# A minibinder against Nigrin b: the interface, substitution by substitution

Target, Nigrin b from Actinomycetes (possibly a single domain of it): MSNGGANQQWDFRSTGSGWVQLINRNSGRCLDVASGSIADGADIIQYTCGTGGNQRWQWLPTGGYYQLKARHSGGCLTLAADAVDLEQATCATGATTRQWSRA

Starting design, a 74-residue minibinder: QVPRLRPPVTVERDGRGREHLKFAPDSPASSLEIASLSRRQRRAILWMLYIFLAMAEDDPEFARAIREAIRAVQ

The site centred on a hydrophobic face formed by target strand residues, including W10, F12, V20, L22, W59, L68, L77, L79 and L86. Target Y65 and Y66 lay at one edge, with A92–G94 nearby, and the target's A80–D85 loop bordered another. The starting binder laid helix 1 across this face and reached the tyrosines with its loops and helix 2.

All structures and binding outcomes described here came from computation, and none was measured. Each trial made two substitutions in the parent, the best design up to that point, so neither could be judged entirely on its own.

## Helix 1 and the target's hydrophobic face

Trial 1 made A24M, in a binder loop resting on target Y65, and M48N, where helix 1 lay against target L79 and L86. The variant underperformed in silico and was dropped. M24 still met Y65, but N48 reached only L86. A short polar amide was probably a poor partner for the leucines.

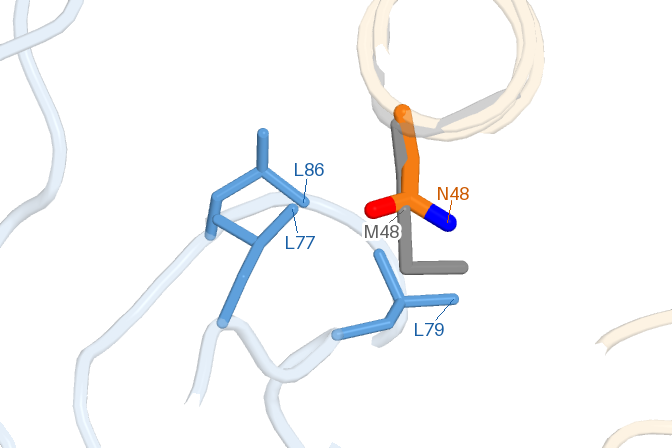
M48N near target L77, L79 and L86, with the old side chain gray, the new one orange and target residues blue. Throughout, dashed lines are the polar contacts of just the one model drawn; the text follows the consensus of the predictions, so the two can differ.

Trial 2 returned to the alanine on target Y65 with A24P and added A65E in helix 2, at a position without lasting target contact. Predicted affinity rose, and this design became the parent. P24 stayed on Y65 and E65 remained free of the target, while binder R6 lost its packing on Y65. The contacts offered no clear explanation, though proline may have stiffened the loop in a useful shape.

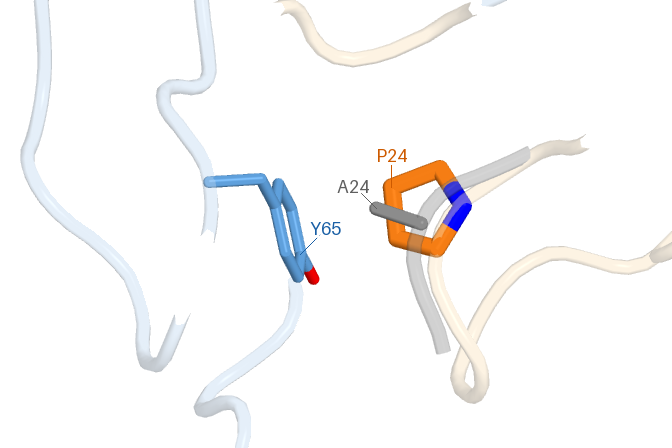
A24P beside target Y65.

Trial 3 changed helix 1 through L46E and I51V. Binder L46 had only grazed target Q8, whereas I51 sat on target W10 and L31. Predicted binding was essentially unchanged, so the parent stayed. E46 brushed target N3 and Q8, and V51 kept the isoleucine's partners. An acid at the rim and a slightly smaller hydrophobe in the centre both appeared tolerable.

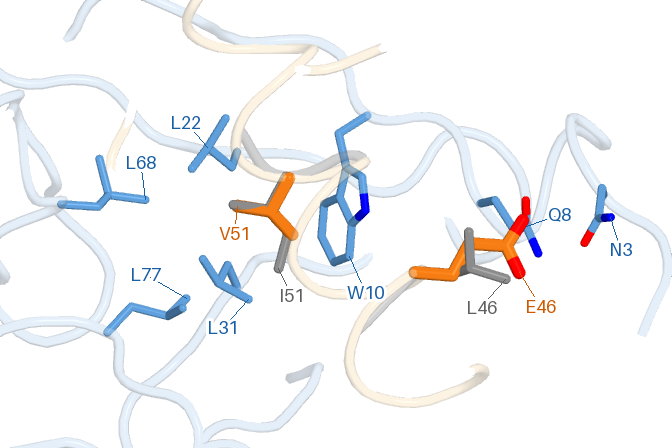
I51V and L46E with target N3, Q8, W10, L22, L31, L68 and L77.

Trial 4 combined M55L and D58W. Binder M55 had nestled among target V20, L22, W59 and L68, with a backbone hydrogen bond to W59, while D58 in the following loop had no stable partner. The result was superior by the score, and both substitutions were carried forward. L55 preserved the methionine's interactions and added target F12, and W58 settled against target Y66. Either a better-filled pocket or the new aromatic contact could have accounted for the gain.

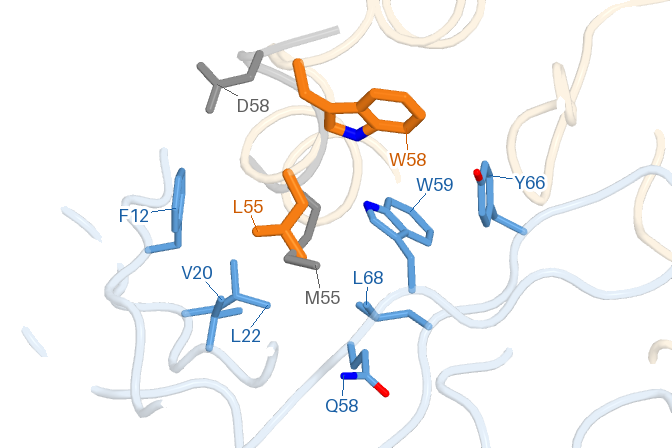
M55L and D58W among target F12, V20, L22, Q58, W59, Y66 and L68.

## The N-terminal loop and the middle of helix 1

Trial 5 made two loop substitutions, L5I and F23W. Binder L5 had covered target P61, G64, Y65 and Y66, and F23 had leaned on target L79. The pair was predicted to impair binding and was discarded. I5 no longer reached P61. W23 held L79, but nearby binder P28 came away from target T78 and A81, suggesting that the larger ring had displaced its loop.

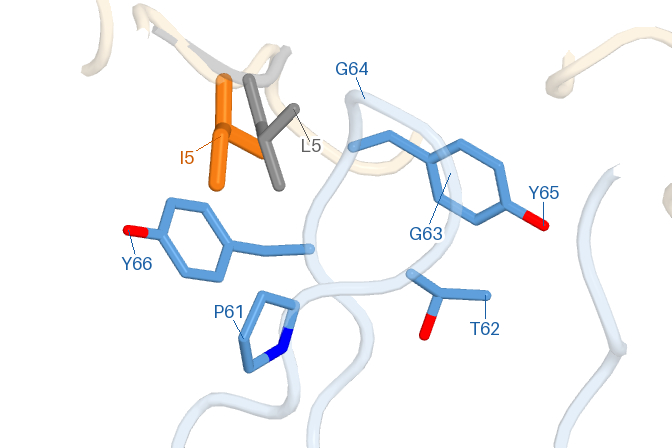
L5I alongside target P61 through Y66.

In trial 6, L46K replaced the leucine skimming target Q8, and M48H replaced the methionine, which in this parent rested on target L86. This design was expected to be a weaker binder and was set aside. K46 barely met target S2, while H48 contacted target L77, L79 and L86, and binder R40 gained a salt bridge to target D85. Despite these additions, burying a polar imidazole among leucines may have been costly, and binder L55 also lost target V20.

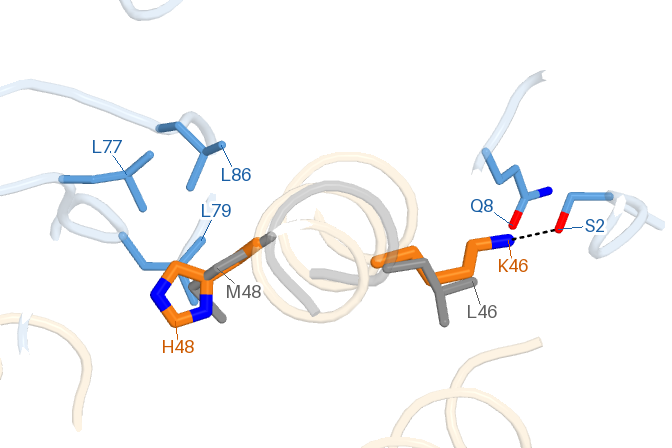
M48H and L46K with target S2, Q8, L77, L79 and L86.

Trial 7 introduced L5Y and R6P. Binder L5 lay over target P61 and G64–Y66, while R6 touched target Y65 and made backbone hydrogen bonds with G64 and Y66. The design outperformed the parent in silico and replaced it. Y5 retained the leucine's partners, and P6 kept the Y65 packing and the Y66 backbone bond. Binder P24, P25 and D26 also gained contacts with target A92, G94 and T93, respectively. A broad ring next to a rigid proline plausibly helped seat both binder loops.

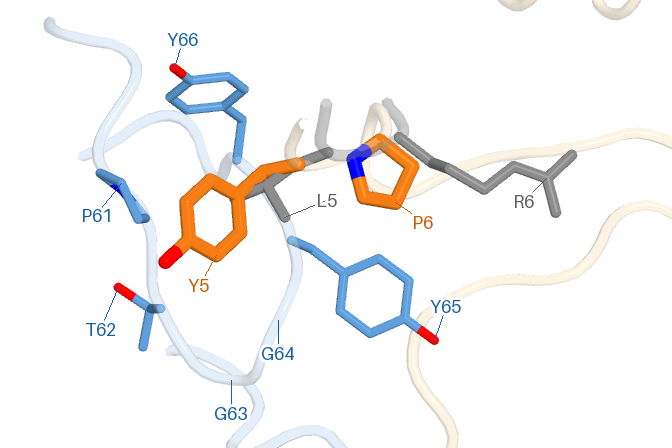
L5Y and R6P alongside target P61 through Y66.

## Helix 1 and strand 3

Trial 8 applied Q41E and F52N to helix 1. Binder Q41 had touched target A83 and hydrogen-bonded to the backbone of D82, and F52 had been seated against target W59, L68 and L77. Predicted affinity fell sharply, and the parent was retained. The binder shifted on the target, E41 lost the hydrogen bond, and N52 scarcely reached W59. Removing a central aromatic ring and placing an acid near target D82 were both likely liabilities.

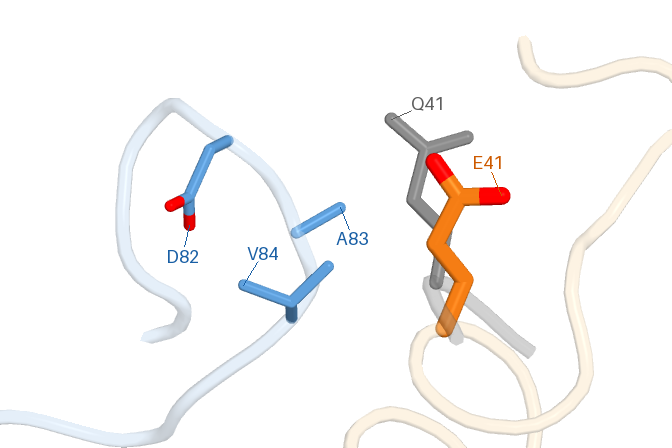
Q41E near target D82, A83 and V84.

Trial 9 paired L32I, where binder strand 3 met target A83, with A54M, where helix 1 met target W10. It was inferior by the score and went no further. I32 made only glancing contacts. M54 extended to target D11 and F12, but binder L55 lost F12, and binder I51 and F52 lost target L77 and L68, respectively. The longer side chain may have crowded its neighbours out of place.

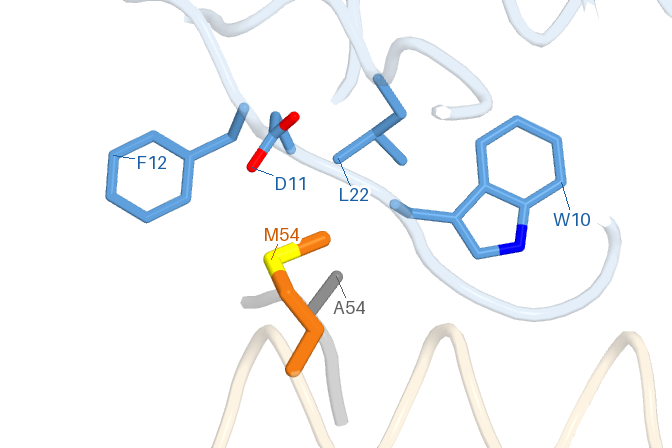
A54M with target W10, D11, F12 and L22.

For trial 10, L32R changed the same leucine on target A83, and I45F changed a helix 1 residue bearing on target L79. The design was expected to be a much weaker binder and was rejected. R32 found no lasting partner. F45 stayed on L79, but the binder moved, and its Y5 left target P61, G64 and Y65. Added bulk or the lost nonpolar contact could have unsettled the fit.

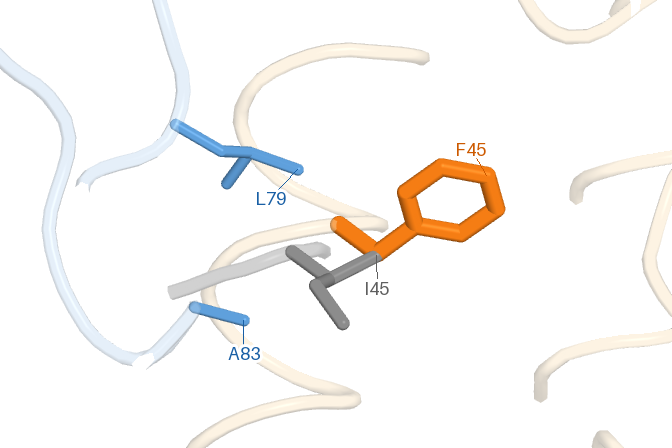
I45F near target L79 and A83.

Trial 11 made R40Y and L55V. Binder R40 had just brushed target V84, while L55 in this parent contacted target F12, V20 and W59 and held the backbone bond to W59. The variant underperformed badly in silico and was not kept. Y40 packed against V84. V55 met target L22, W59 and L68 but gave up F12, V20 and the hydrogen bond, so valine was probably the wrong shape for this pocket.

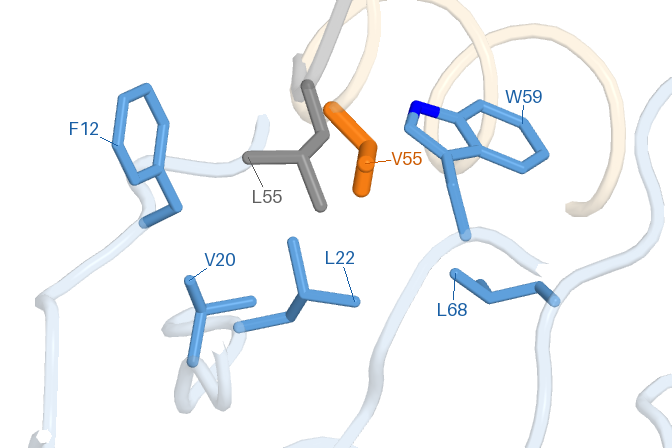
L55V among target F12, V20, L22, W59 and L68.

Trial 12 combined Y5F, at the tyrosine over target P61 and G64–Y66, with F52Q, at the ring against target W59, L68 and L77. Together they were predicted to impair binding severely, leaving the parent in place. F5 lost only G64, whereas Q52 lost its hydrophobic partners and merely grazed Y66. Binder P6 also lost its backbone bond. As in trial 8, an amide at position 52 seemed the likelier cause, so little could be concluded about the tyrosine hydroxyl.

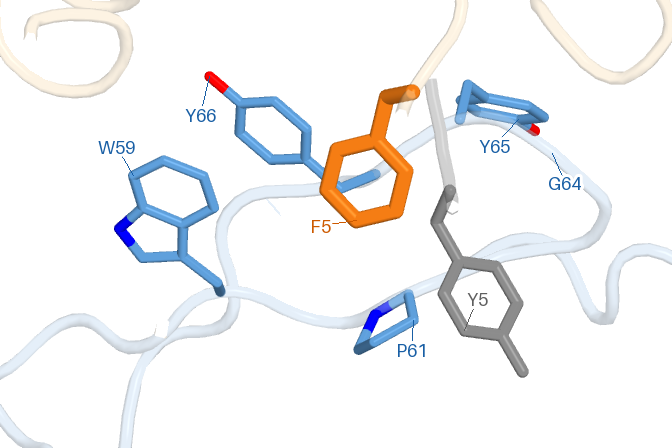
Y5F with target W59, P61, G64, Y65 and Y66.

## The loops around target Y65 and A92

Trial 13 made D26G and F62D. Binder D26 had rested on target A92 and T93, hydrogen-bonding to T93 and to the backbone of T93 and G94. Binder F62, in helix 2, had lain against target W59 and Y66. Predicted affinity fell, and the pair was dropped. G26 barely reached A92, and D62 barely reached Y66. Losing the polar anchor, the aromatic packing or both was the probable cause.

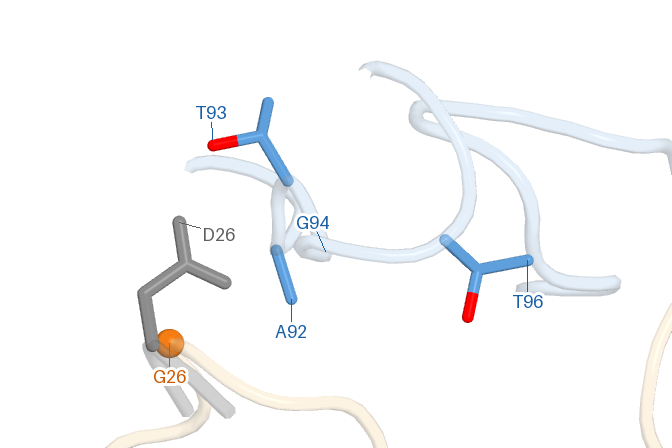
D26G near target A92, T93, G94 and T96.

Trial 14 put tyrosines in place of the aspartate bonded to target T93 and G94 (D26Y) and the methionine on target L86 (M48Y). The design was far inferior by the score and was abandoned. Y26 turned to target Y65 and Q67, keeping A92 and trading the earlier hydrogen bonds for one to the Y66 backbone, while binder P6 lost its own bond to Y66. Y48 contacted target L77, L79 and L86. The new packing apparently could not replace the original loop network.

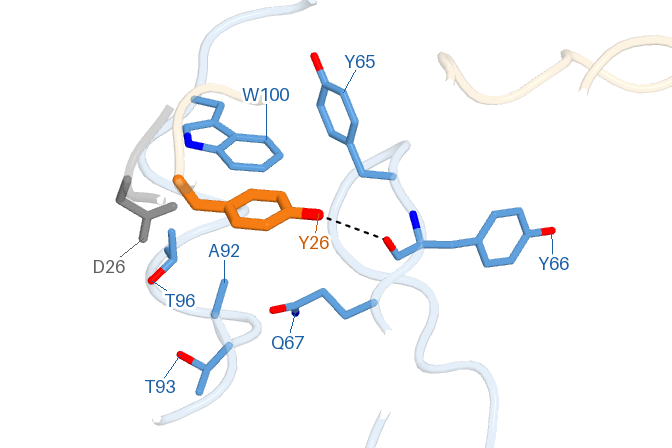
D26Y with target Y65, Y66, Q67, A92, T93, T96 and W100.

Trial 15 tested Y5W, over target P61 and G64–Y66, together with F23N, at the ring on target L79. The design was expected to bind far more weakly, and the parent stood. W5 retained only P61, N23 had no steady partner, and binder residues 24–26 lost contacts with target A92–G94. The indole may have been too large for its site, and asparagine could not supply the nonpolar surface of phenylalanine.

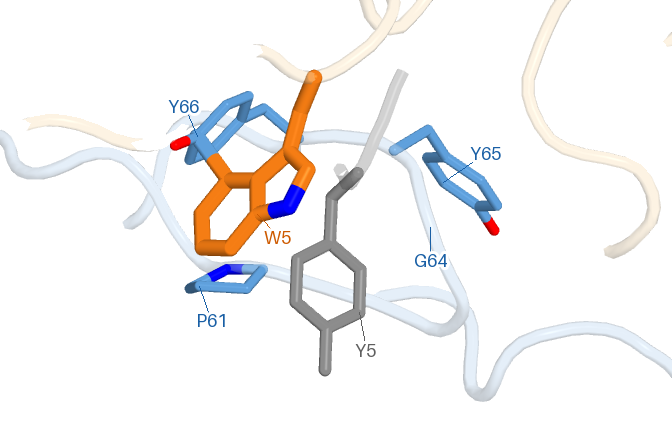
Y5W beside target P61, G64, Y65 and Y66.

## Helix 1 from target W59 to V84

Trial 16 exchanged two binder leucines, through L32V at target A83 and L55I at target F12, V20 and W59. It underperformed in silico and was not adopted. V32 only skimmed A83. I55 touched target W59 and L68 but, like valine earlier, lost F12, V20 and the backbone bond. Branching close to the backbone appeared to suit this pocket less well than leucine's shape.

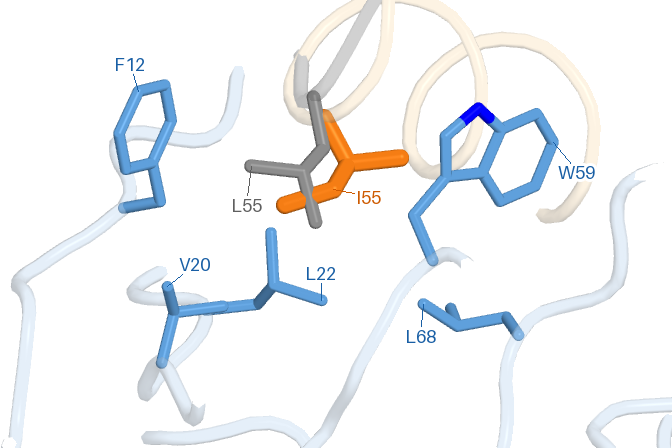
L55I among target F12, V20, L22, W59 and L68.

Trial 17 brought together F52I and L55E, altering the binder residues that contacted target W59, L68 and L77, and target F12, V20 and W59, respectively. Predicted affinity dropped steeply, and neither was retained. I52 kept only W59. E55 lay against target L22 and W59 without the backbone bond. A carboxylate in so nonpolar a pocket was probably expensive, and isoleucine did not match the phenyl ring's reach.

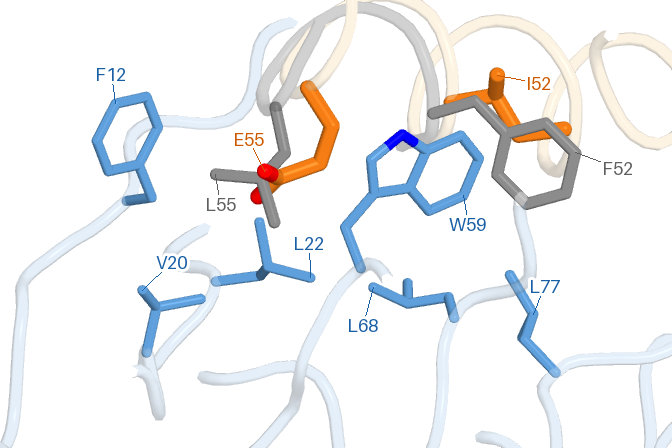
L55E and F52I with target F12, V20, L22, W59, L68 and L77.

Trial 18 made A29E, in a binder loop against target A81, and A44N, in helix 1 against target V84. These were predicted to impair binding greatly and were discarded. E29 lost steady contact, while N44 stayed on V84 and hydrogen-bonded to its backbone. Binder P6 and D26 lost bonds to the backbone of target Y66 and T93, suggesting that larger residues here disturbed the wider fit.

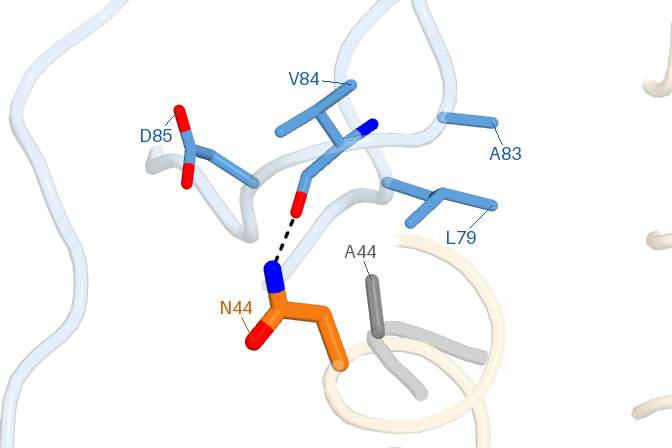
A44N near target L79, A83, V84 and D85.

Trial 19 changed the same alanines, on target A81 and V84, through A29L and A44S. This design was much inferior by the score, so the parent remained. L29 spread over target L79, A81 and A83, and S44 bonded to the V84 backbone. However, binder P8, P24 and P25 lost target W59, A92 and Y65, respectively. Local gains again seemed to come at the expense of contacts elsewhere.

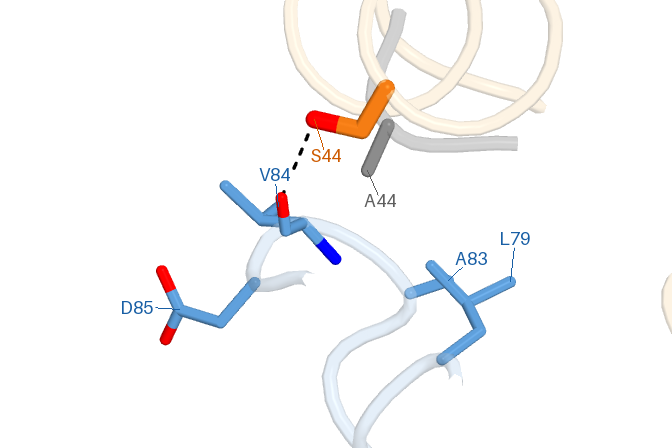
A44S near target L79, A83, V84 and D85.

## What the target wants from a binder

The best design came from trial 7 and carried L5Y, R6P, A24P, M55L, D58W and A65E. It was expected to be a far stronger binder than the starting design, and its interface was predicted with confidence.

Final design: QVPRYPPPVTVERDGRGREHLKFPPDSPASSLEIASLSRRQRRAILWMLYIFLALAEWDPEFAREIREAIRAVQ

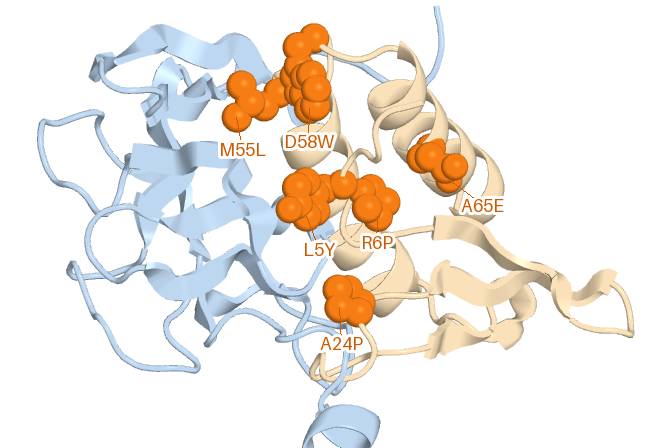
The final complex, with the target pale blue, the binder pale orange and side chains that differ from the start as orange spheres.

Within the limits of paired substitutions, the predictions favored a closely fitted nonpolar face on helix 1. That meant binder F52 against target W59, L68 and L77, leucine at 55 reaching target F12 and V20, methionine at 48 on target L86, and isoleucine or valine at 51. Binder W47 lay on target W10, I44 and L86, although it was never varied.

Around this core, the predictions favored binder Y5 and P6 along target P61–Y66, P24 on target Y65, and aromatic residues at 58 and 62 against target Y66. Binder F23 and I45 covered target L79, and L32 met target A83. The polar anchors worth preserving were binder D26 at target T93 and G94, binder Q41 at the target D82 backbone, and the backbone bonds to target W59 and Y66.

The predictions disfavored designs with polar replacements at binder positions 23, 48, 52, 55 or 62, β-branched residues at 5, 32 or 55, tryptophan at 5 or 23, extra bulk at 45 or 48, or larger residues in place of the alanines at 29, 44 and 54. New contacts were seldom rewarded when established ones were lost elsewhere.